# A minibinder against a Hyphomonadaceae carrier domain-containing protein

The target was a carrier domain-containing protein from Hyphomonadaceae, possibly a single domain of it.

Target sequence: MSAREDRLSDIRMIVAHAIGLTPADMADEVDLLTTFTADWREIGTAITRIEEKYRVSIPMDEVGKNPTILSIYRATTHHANWPE

Starting binder sequence: MKVKFMEDGAIFVENPSEELKEFLIEVAKENEEARRKLKSGKNSLMAIVEDGKIEGVFVKDKKGVVFIDFSKYSKEEQKKILEKFKKIVEEDQ

Folding the sequences together gives this model.
């Protein structure tokens, strides 16, 4: 329904697939590295795929050392100039 | 080169110096994608630091981002890599 929900869902799907999980198993506000045992290589893959899909550049300092689906979504929203 | 020391201990670097690039190319070993990105024109780095050791470095260019994983280096080697990374960065400041 909302564009925000659709975009967040798309980012959840990209991240889940990069780390080898399904979107249904994900929680948006938890640390991907500690909760889902993602590794940094998989985080980089997710970011690259997001950048390709939306034709944006996401500075890594905005993803942070504790990446979550929500923090990645917010960084993507900012650099894609999406409405909130 | 612009450097941001982050509150969580990570070190973000825009437009790394040639010395820093050459060092990272050496320690990236057989990570050909990272070596290629380090040799590209514009790139940025983010060093992931935990307990005084460098776990790895993200290398980002216009085509994407790759992680140089240092986890197979010993803890002492990771400390030495971090020390040299910091020395290069701080000498440029």
């Amino acid at each position: 329904m909302s564009a925000r929900e659709d975009r967040l869902s798309d980012i959840r799907m990209i991240v889940a697939h990069a780390i080898g999980l399904t979107p249904a198993d994900m929680a948006d506000e938890v640390d991907l590295l500690t909760t889902f045992t993602a590794d940094w290589r998989e985080i980089g893959t997710a970011i690259t795929r997001i950048e390709e899909k939306y034709r944006v550049s996401i500075p890594m300092d905005e993803v942070g050392k504790n990446p979550t689906i929500l923090s990645i979504y917010r960084a993507t929203t900012h650099h894609a100039n999406w409405p909130e | 080169m612009k450097v941001k020391f982050m509150e969580d201990g990570a070190i973000f670097v825009e437009n790394p110096s040639e010395e820093l690039k050459e060092f990272l190319i050496e320690v990236a070993k057989e990570n050909e994608e990272a070596r290629r990105k380090l040799k590209s024109g514009k790139n940025s780095l983010m060093a992931i630091v935990e307990d005084g050791k460098i776990e790895g470095v993200f290398v980002k260019d216009k085509k994407g981002v790759v992680f140089i994983d240092f986890s197979k280096y010993s803890k002492e080697e990771q400390k030495k890599i971090l020390e040299k990374f910091k020395k290069i960065v701080e000498e440029d400041q």

All structures and outcomes were computed rather than measured, with each effect judged by comparing predicted interfaces.

## The sheet facing the target's Trp40, Met60 and Lys65

In the first trial, the variant carrying M46W, E50K and F67Y was predicted to perform far worse against the target than the starting design. Originally, the binder's Met46 lay against the target's Met60, Asp61 and Gly64, its Glu50 formed a salt bridge with target Lys65, and its Phe67 rested on target Trp40. The variant could not be placed reliably. Charge repulsion at Lys65 or added bulk may have contributed, but the replacements were not separated.

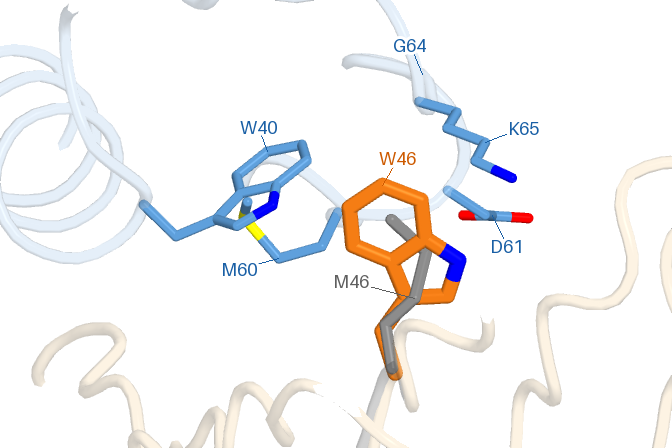
M46W near target Trp40, Met60, Asp61, Gly64 and Lys65, with the old side chain gray, the new one orange and target residues blue. Each close-up shows one of several predicted models, with close polar atoms joined by dashes; the description keeps to bonds found in a majority of the models.

The predicted outcome of M46Y was no real change in binding. On the binder's third strand, tyrosine met the same target residues as methionine, suggesting room for a ring but no benefit from it. The starting design remained the current lead.

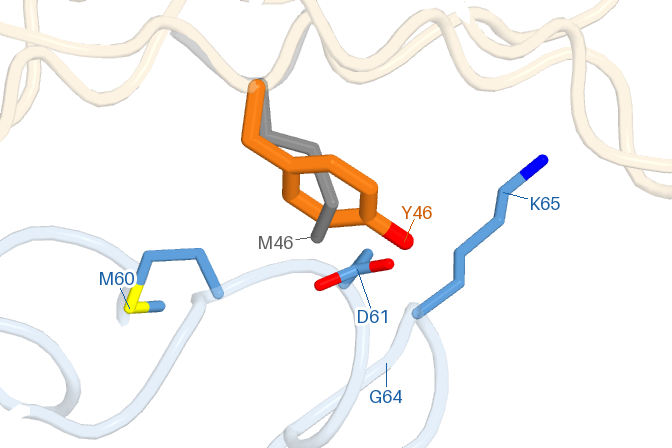
M46Y beside target Met60, Asp61, Gly64 and Lys65.

K4L, E50A and F58R together gave a far worse predicted binder. They removed the side chains that paired with target Asp61 and Lys65, and put a charge where the binder's Phe58 had touched target Trp40 and Met60. No dependable binding arrangement emerged, and any of these changes could have been responsible.

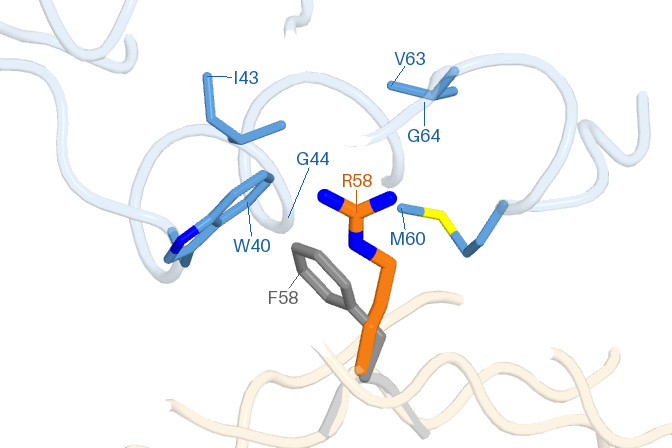
F58R laid onto the earlier design's pose, with target residues including Trp40 and Met60.

Against the target, the F58E variant was also predicted to perform far worse than the current lead. This single replacement on the fourth strand left the binder's placement uncertain. A carboxylate is costly to remove from water, and the target's Trp40 and Met60 probably offered little compensation.

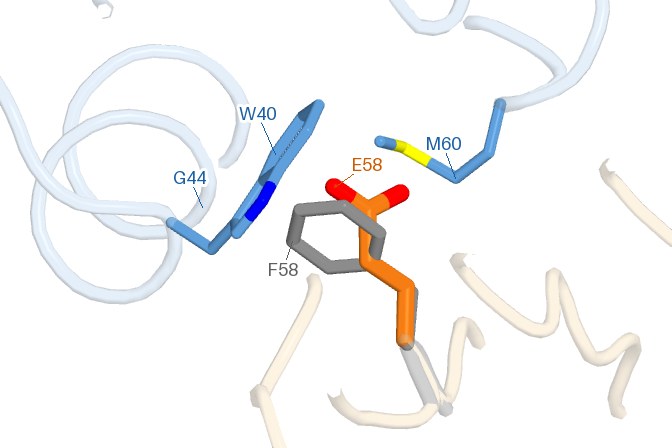
F58E laid onto the earlier design's pose, near target Trp40, Gly44 and Met60.

The computed outcome of E50D was essentially unchanged binding. The shorter aspartate preserved the salt bridge with target Lys65 and also lay against that residue. Either acid apparently served, and the replacement was not kept.

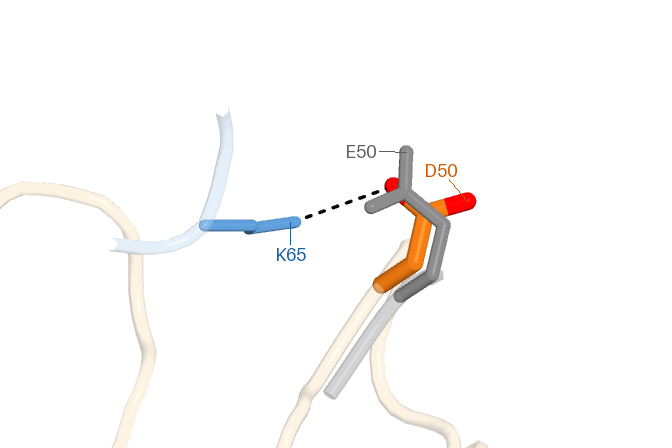
E50D beside target Lys65.

V59L made a far worse binder in the prediction. The binder's Val59, on the fourth strand, had no consistent contact with the target, yet with leucine there the complex could not be modelled with confidence. Contacts did not explain this, although the larger side chain may have disturbed the binder's own packing.

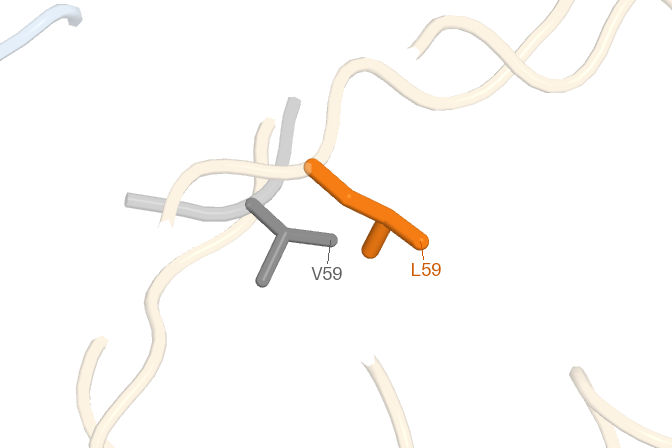
V59L, with no target residue close enough to be drawn.

The variant combining K4N, M46K and K60D was predicted to perform far worse than the current lead. The binder's Lys4 had paired with target Asp61, while its Lys60 had paired with target Glu51 and hydrogen-bonded to target Ser57. The variant had no trustworthy placement. Lost salt bridges, an acid facing Glu51 and a charge near the target's Met60 were all plausible causes.

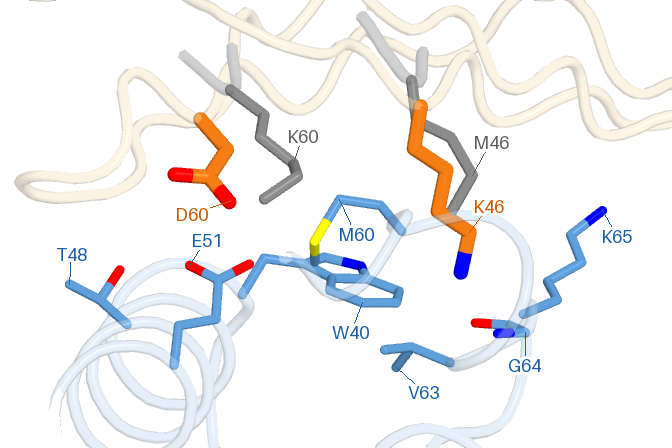
M46K and K60D, with target residues including Glu51, Met60, Gly64 and Lys65.

The outcome of F58L was a predicted gain in binding. Leucine kept the contact with target Trp40 but gave up the one with target Met60. Nearby, the binder's Lys60 gained a contact with target Ile58, and its Met46 lost one with target Asp61. Set beside the charged replacements, this suggested that position 58 needed a nonpolar side chain, and that a smaller one let the surfaces settle together better. The variant became the current lead.

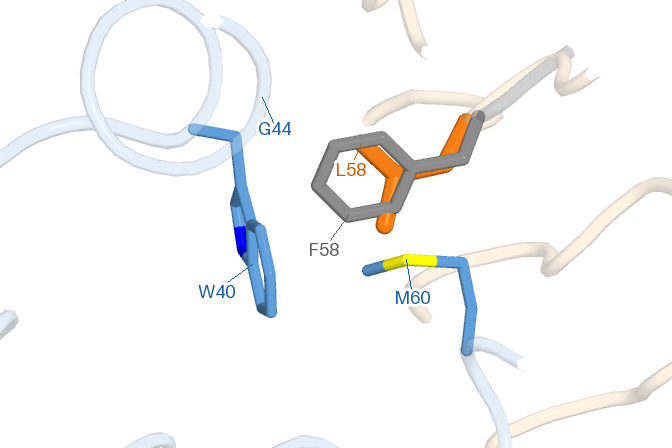
F58L near target Trp40, Gly44 and Met60.

## Around the target's Asp61 and Glu51

F12Y brought no change in predicted binding. On the binder's second strand, either ring lay against target Asp61, and the added hydroxyl made no new hydrogen bond to the target. The current lead stayed as it was.

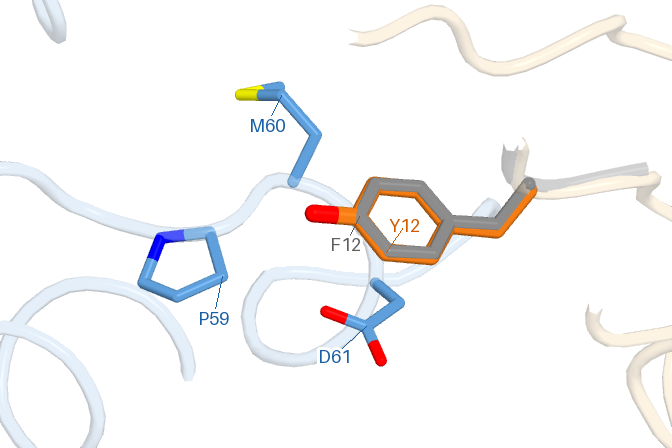
F12Y beside target Pro59, Met60 and Asp61.

Against the target, the variant with F12Y, E50D and K60H was predicted to perform better than the current lead. The binder's Tyr12 stayed against target Asp61, whereas its Asp50 lost the salt bridge to target Lys65 and only grazed that residue. Its His60 lay against target Glu51 and hydrogen-bonded to it, replacing lysine's salt bridge there and its contacts with target Ser57 and Ile58.

F12Y and E50D had each been neutral alone, which made histidine a plausible contributor. However, K60H was never isolated, and E50D had been tried on a different background, so the gain belonged to the combination. All three replacements were carried forward.

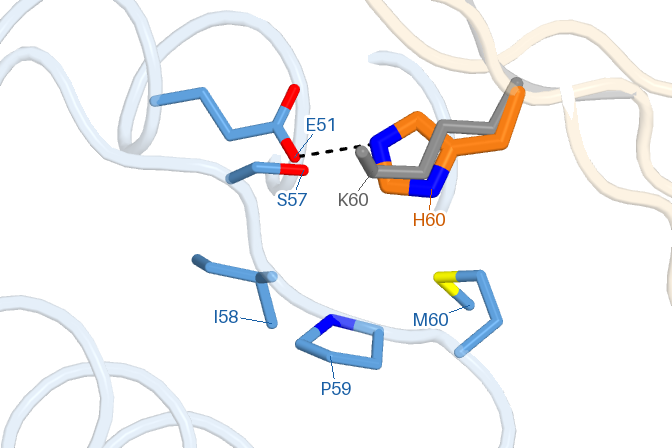
K60H near target Glu51, Ser57, Ile58, Pro59 and Met60.

The outcome of M6Y, I48E and F67Y was a large predicted loss of binding. The binder's Met6 had touched target Asp61, and its Ile48 and Phe67 had both rested on target Trp40. No reliable complex was obtained. A charge beside that tryptophan recalled F58E, but neither new tyrosine could be ruled out as a cause.

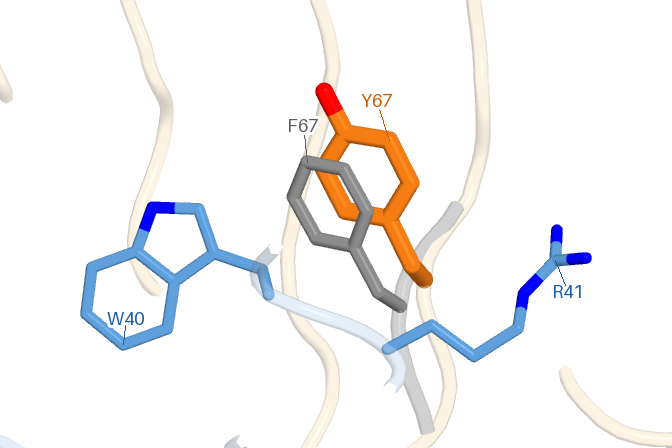
F67Y beside target Trp40 and Arg41.

## The fifth strand and the contacts at the target's Lys65

The V66T variant was predicted to perform on par with the current lead and was not kept. Neither valine nor the similarly shaped but more polar threonine made lasting contact with the target from this fifth-strand position.

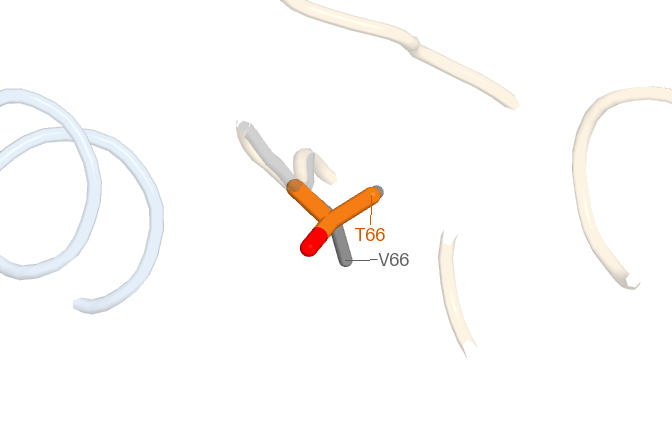
V66T, with no target residue near enough to be shown.

The computed outcome of D8Y was a large loss of binding. In a binder loop, Asp8 had touched target Lys65 and hydrogen-bonded to it through its own backbone. Tyrosine instead bonded to the backbone of Lys65 and lay against both that residue and target Gly64, while the binder's Asp69 regained a salt bridge with target Arg41. These contacts did not explain the loss, though a small acid may have better suited the loop or the nearby positive charge.

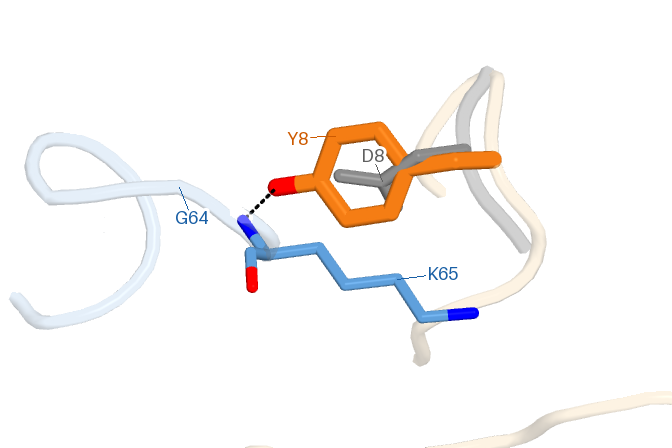
D8Y beside target Gly64 and Lys65.

D8W, H60M and G64A together gave a far worse predicted binder. They put a bulky ring in the loop by target Lys65, removed the histidine that bonded to target Glu51, and added a methyl group at the binder's Gly64, which had only brushed target Thr48 and Glu51. The variant's placement was unresolved. The result resembled that of D8Y, but could not be assigned to tryptophan alone.

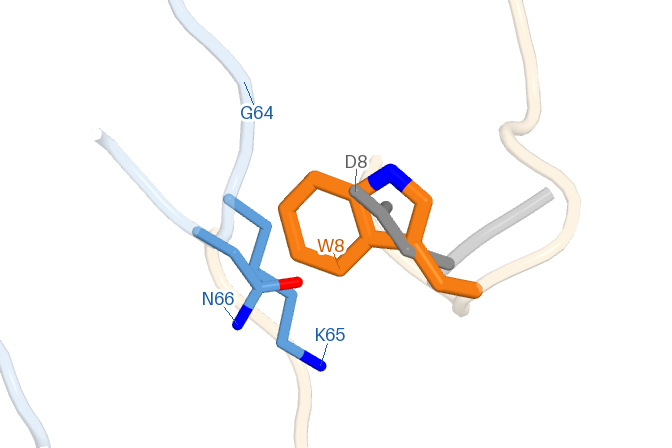
D8W laid onto the earlier design's pose, near target Gly64, Lys65 and Asn66.

Against the target, the variant with D8Y, Y12K and I48M was expected to perform far worse than the current lead. The replaced residues had contacted target Lys65, Asp61 and Trp40, respectively, and no convincing arrangement was found without them. Since D8Y had been damaging alone, this trial said little about the other two replacements.

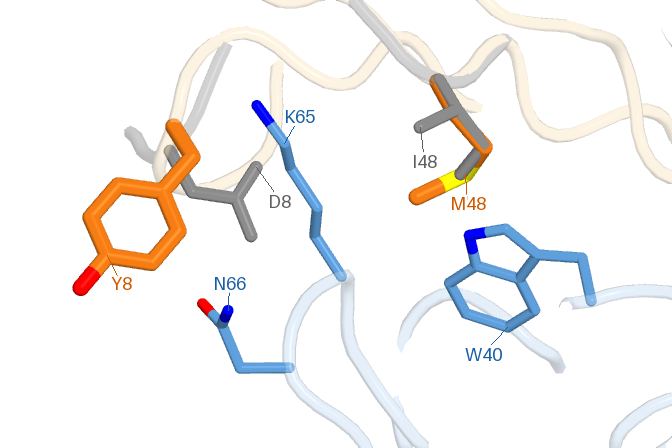
D8Y and I48M laid onto the earlier design's pose, near target Trp40, Lys65 and Asn66.

The modelled outcome of V49R was a large loss of binding. Valine and arginine both hydrogen-bonded to target Lys65 through the backbone of the binder's third strand, so the contacts offered no explanation. A long, charged side chain may have supported that strand less well than valine.

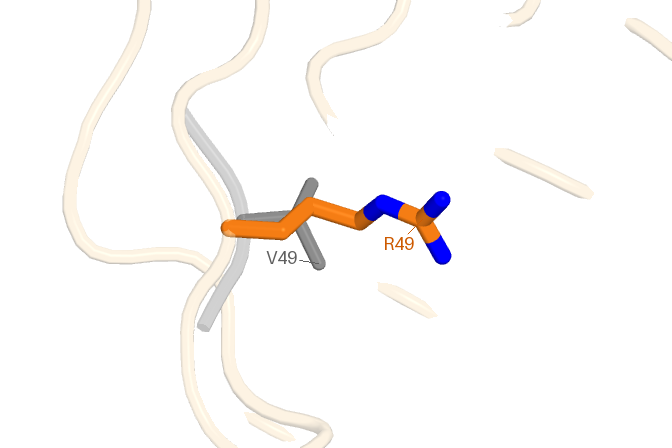
V49R, with no target residue close enough to be drawn.

## The binder's third helix and the interface as a whole

K86L gave a better predicted binder and was kept. Neither lysine nor leucine at this position in the third helix made steady contact with the target. The benefit was presumably indirect, perhaps arising from better packing within the binder.

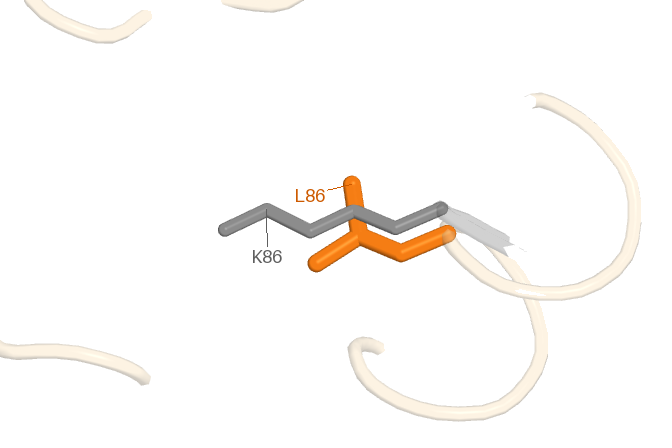
K86L, with no target residue near enough to be shown.

The best design overall carried F12Y, E50D, F58L, K60H and K86L. It was predicted to bind far better than the starting design, and its interface was modelled with confidence.

Final binder sequence: MKVKFMEDGAIYVENPSEELKEFLIEVAKENEEARRKLKSGKNSLMAIVDDGKIEGVLVHDKKGVVFIDFSKYSKEEQKKILEKFLKIVEEDQ

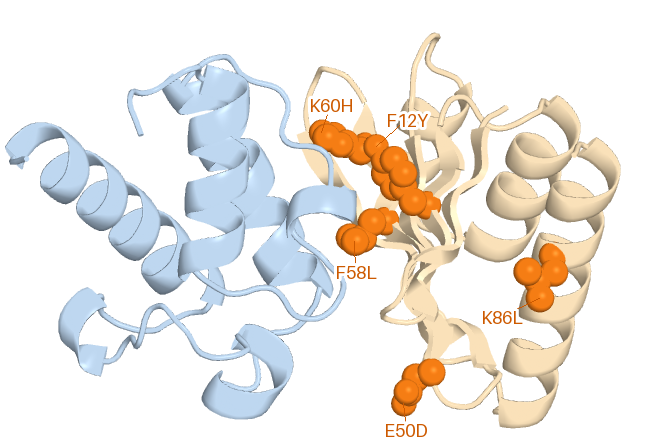
The whole final complex, with the target pale blue, the binder pale orange and the side chains that differ from the start as orange spheres.

The predictions favored a nonpolar sheet face, with the binder's Ile48, Leu58 and Phe67 around target Trp40 and its Met46 on target Met60. At position 58, leucine did better than phenylalanine, and glutamate did far worse. The binder's Val65, which was never varied, extended this face over target Gly44, Ile47 and Met60 and made a backbone hydrogen bond to target Thr48.

Around that patch, the favored design met target Asp61 with a positive Lys4 and with packing from Met6 and Tyr12, and met target Glu51 with a hydrogen-bonding His60. It held target Lys65 through Asp8, Ala10 and the backbone of Val49, while a salt bridge from position 50 appeared dispensable. The predictions argued against charges facing target Trp40, large rings at binder position 8, and replacing the binder's Val49 with arginine or its Val59 with leucine, even though neither valine's side chain lay against the target.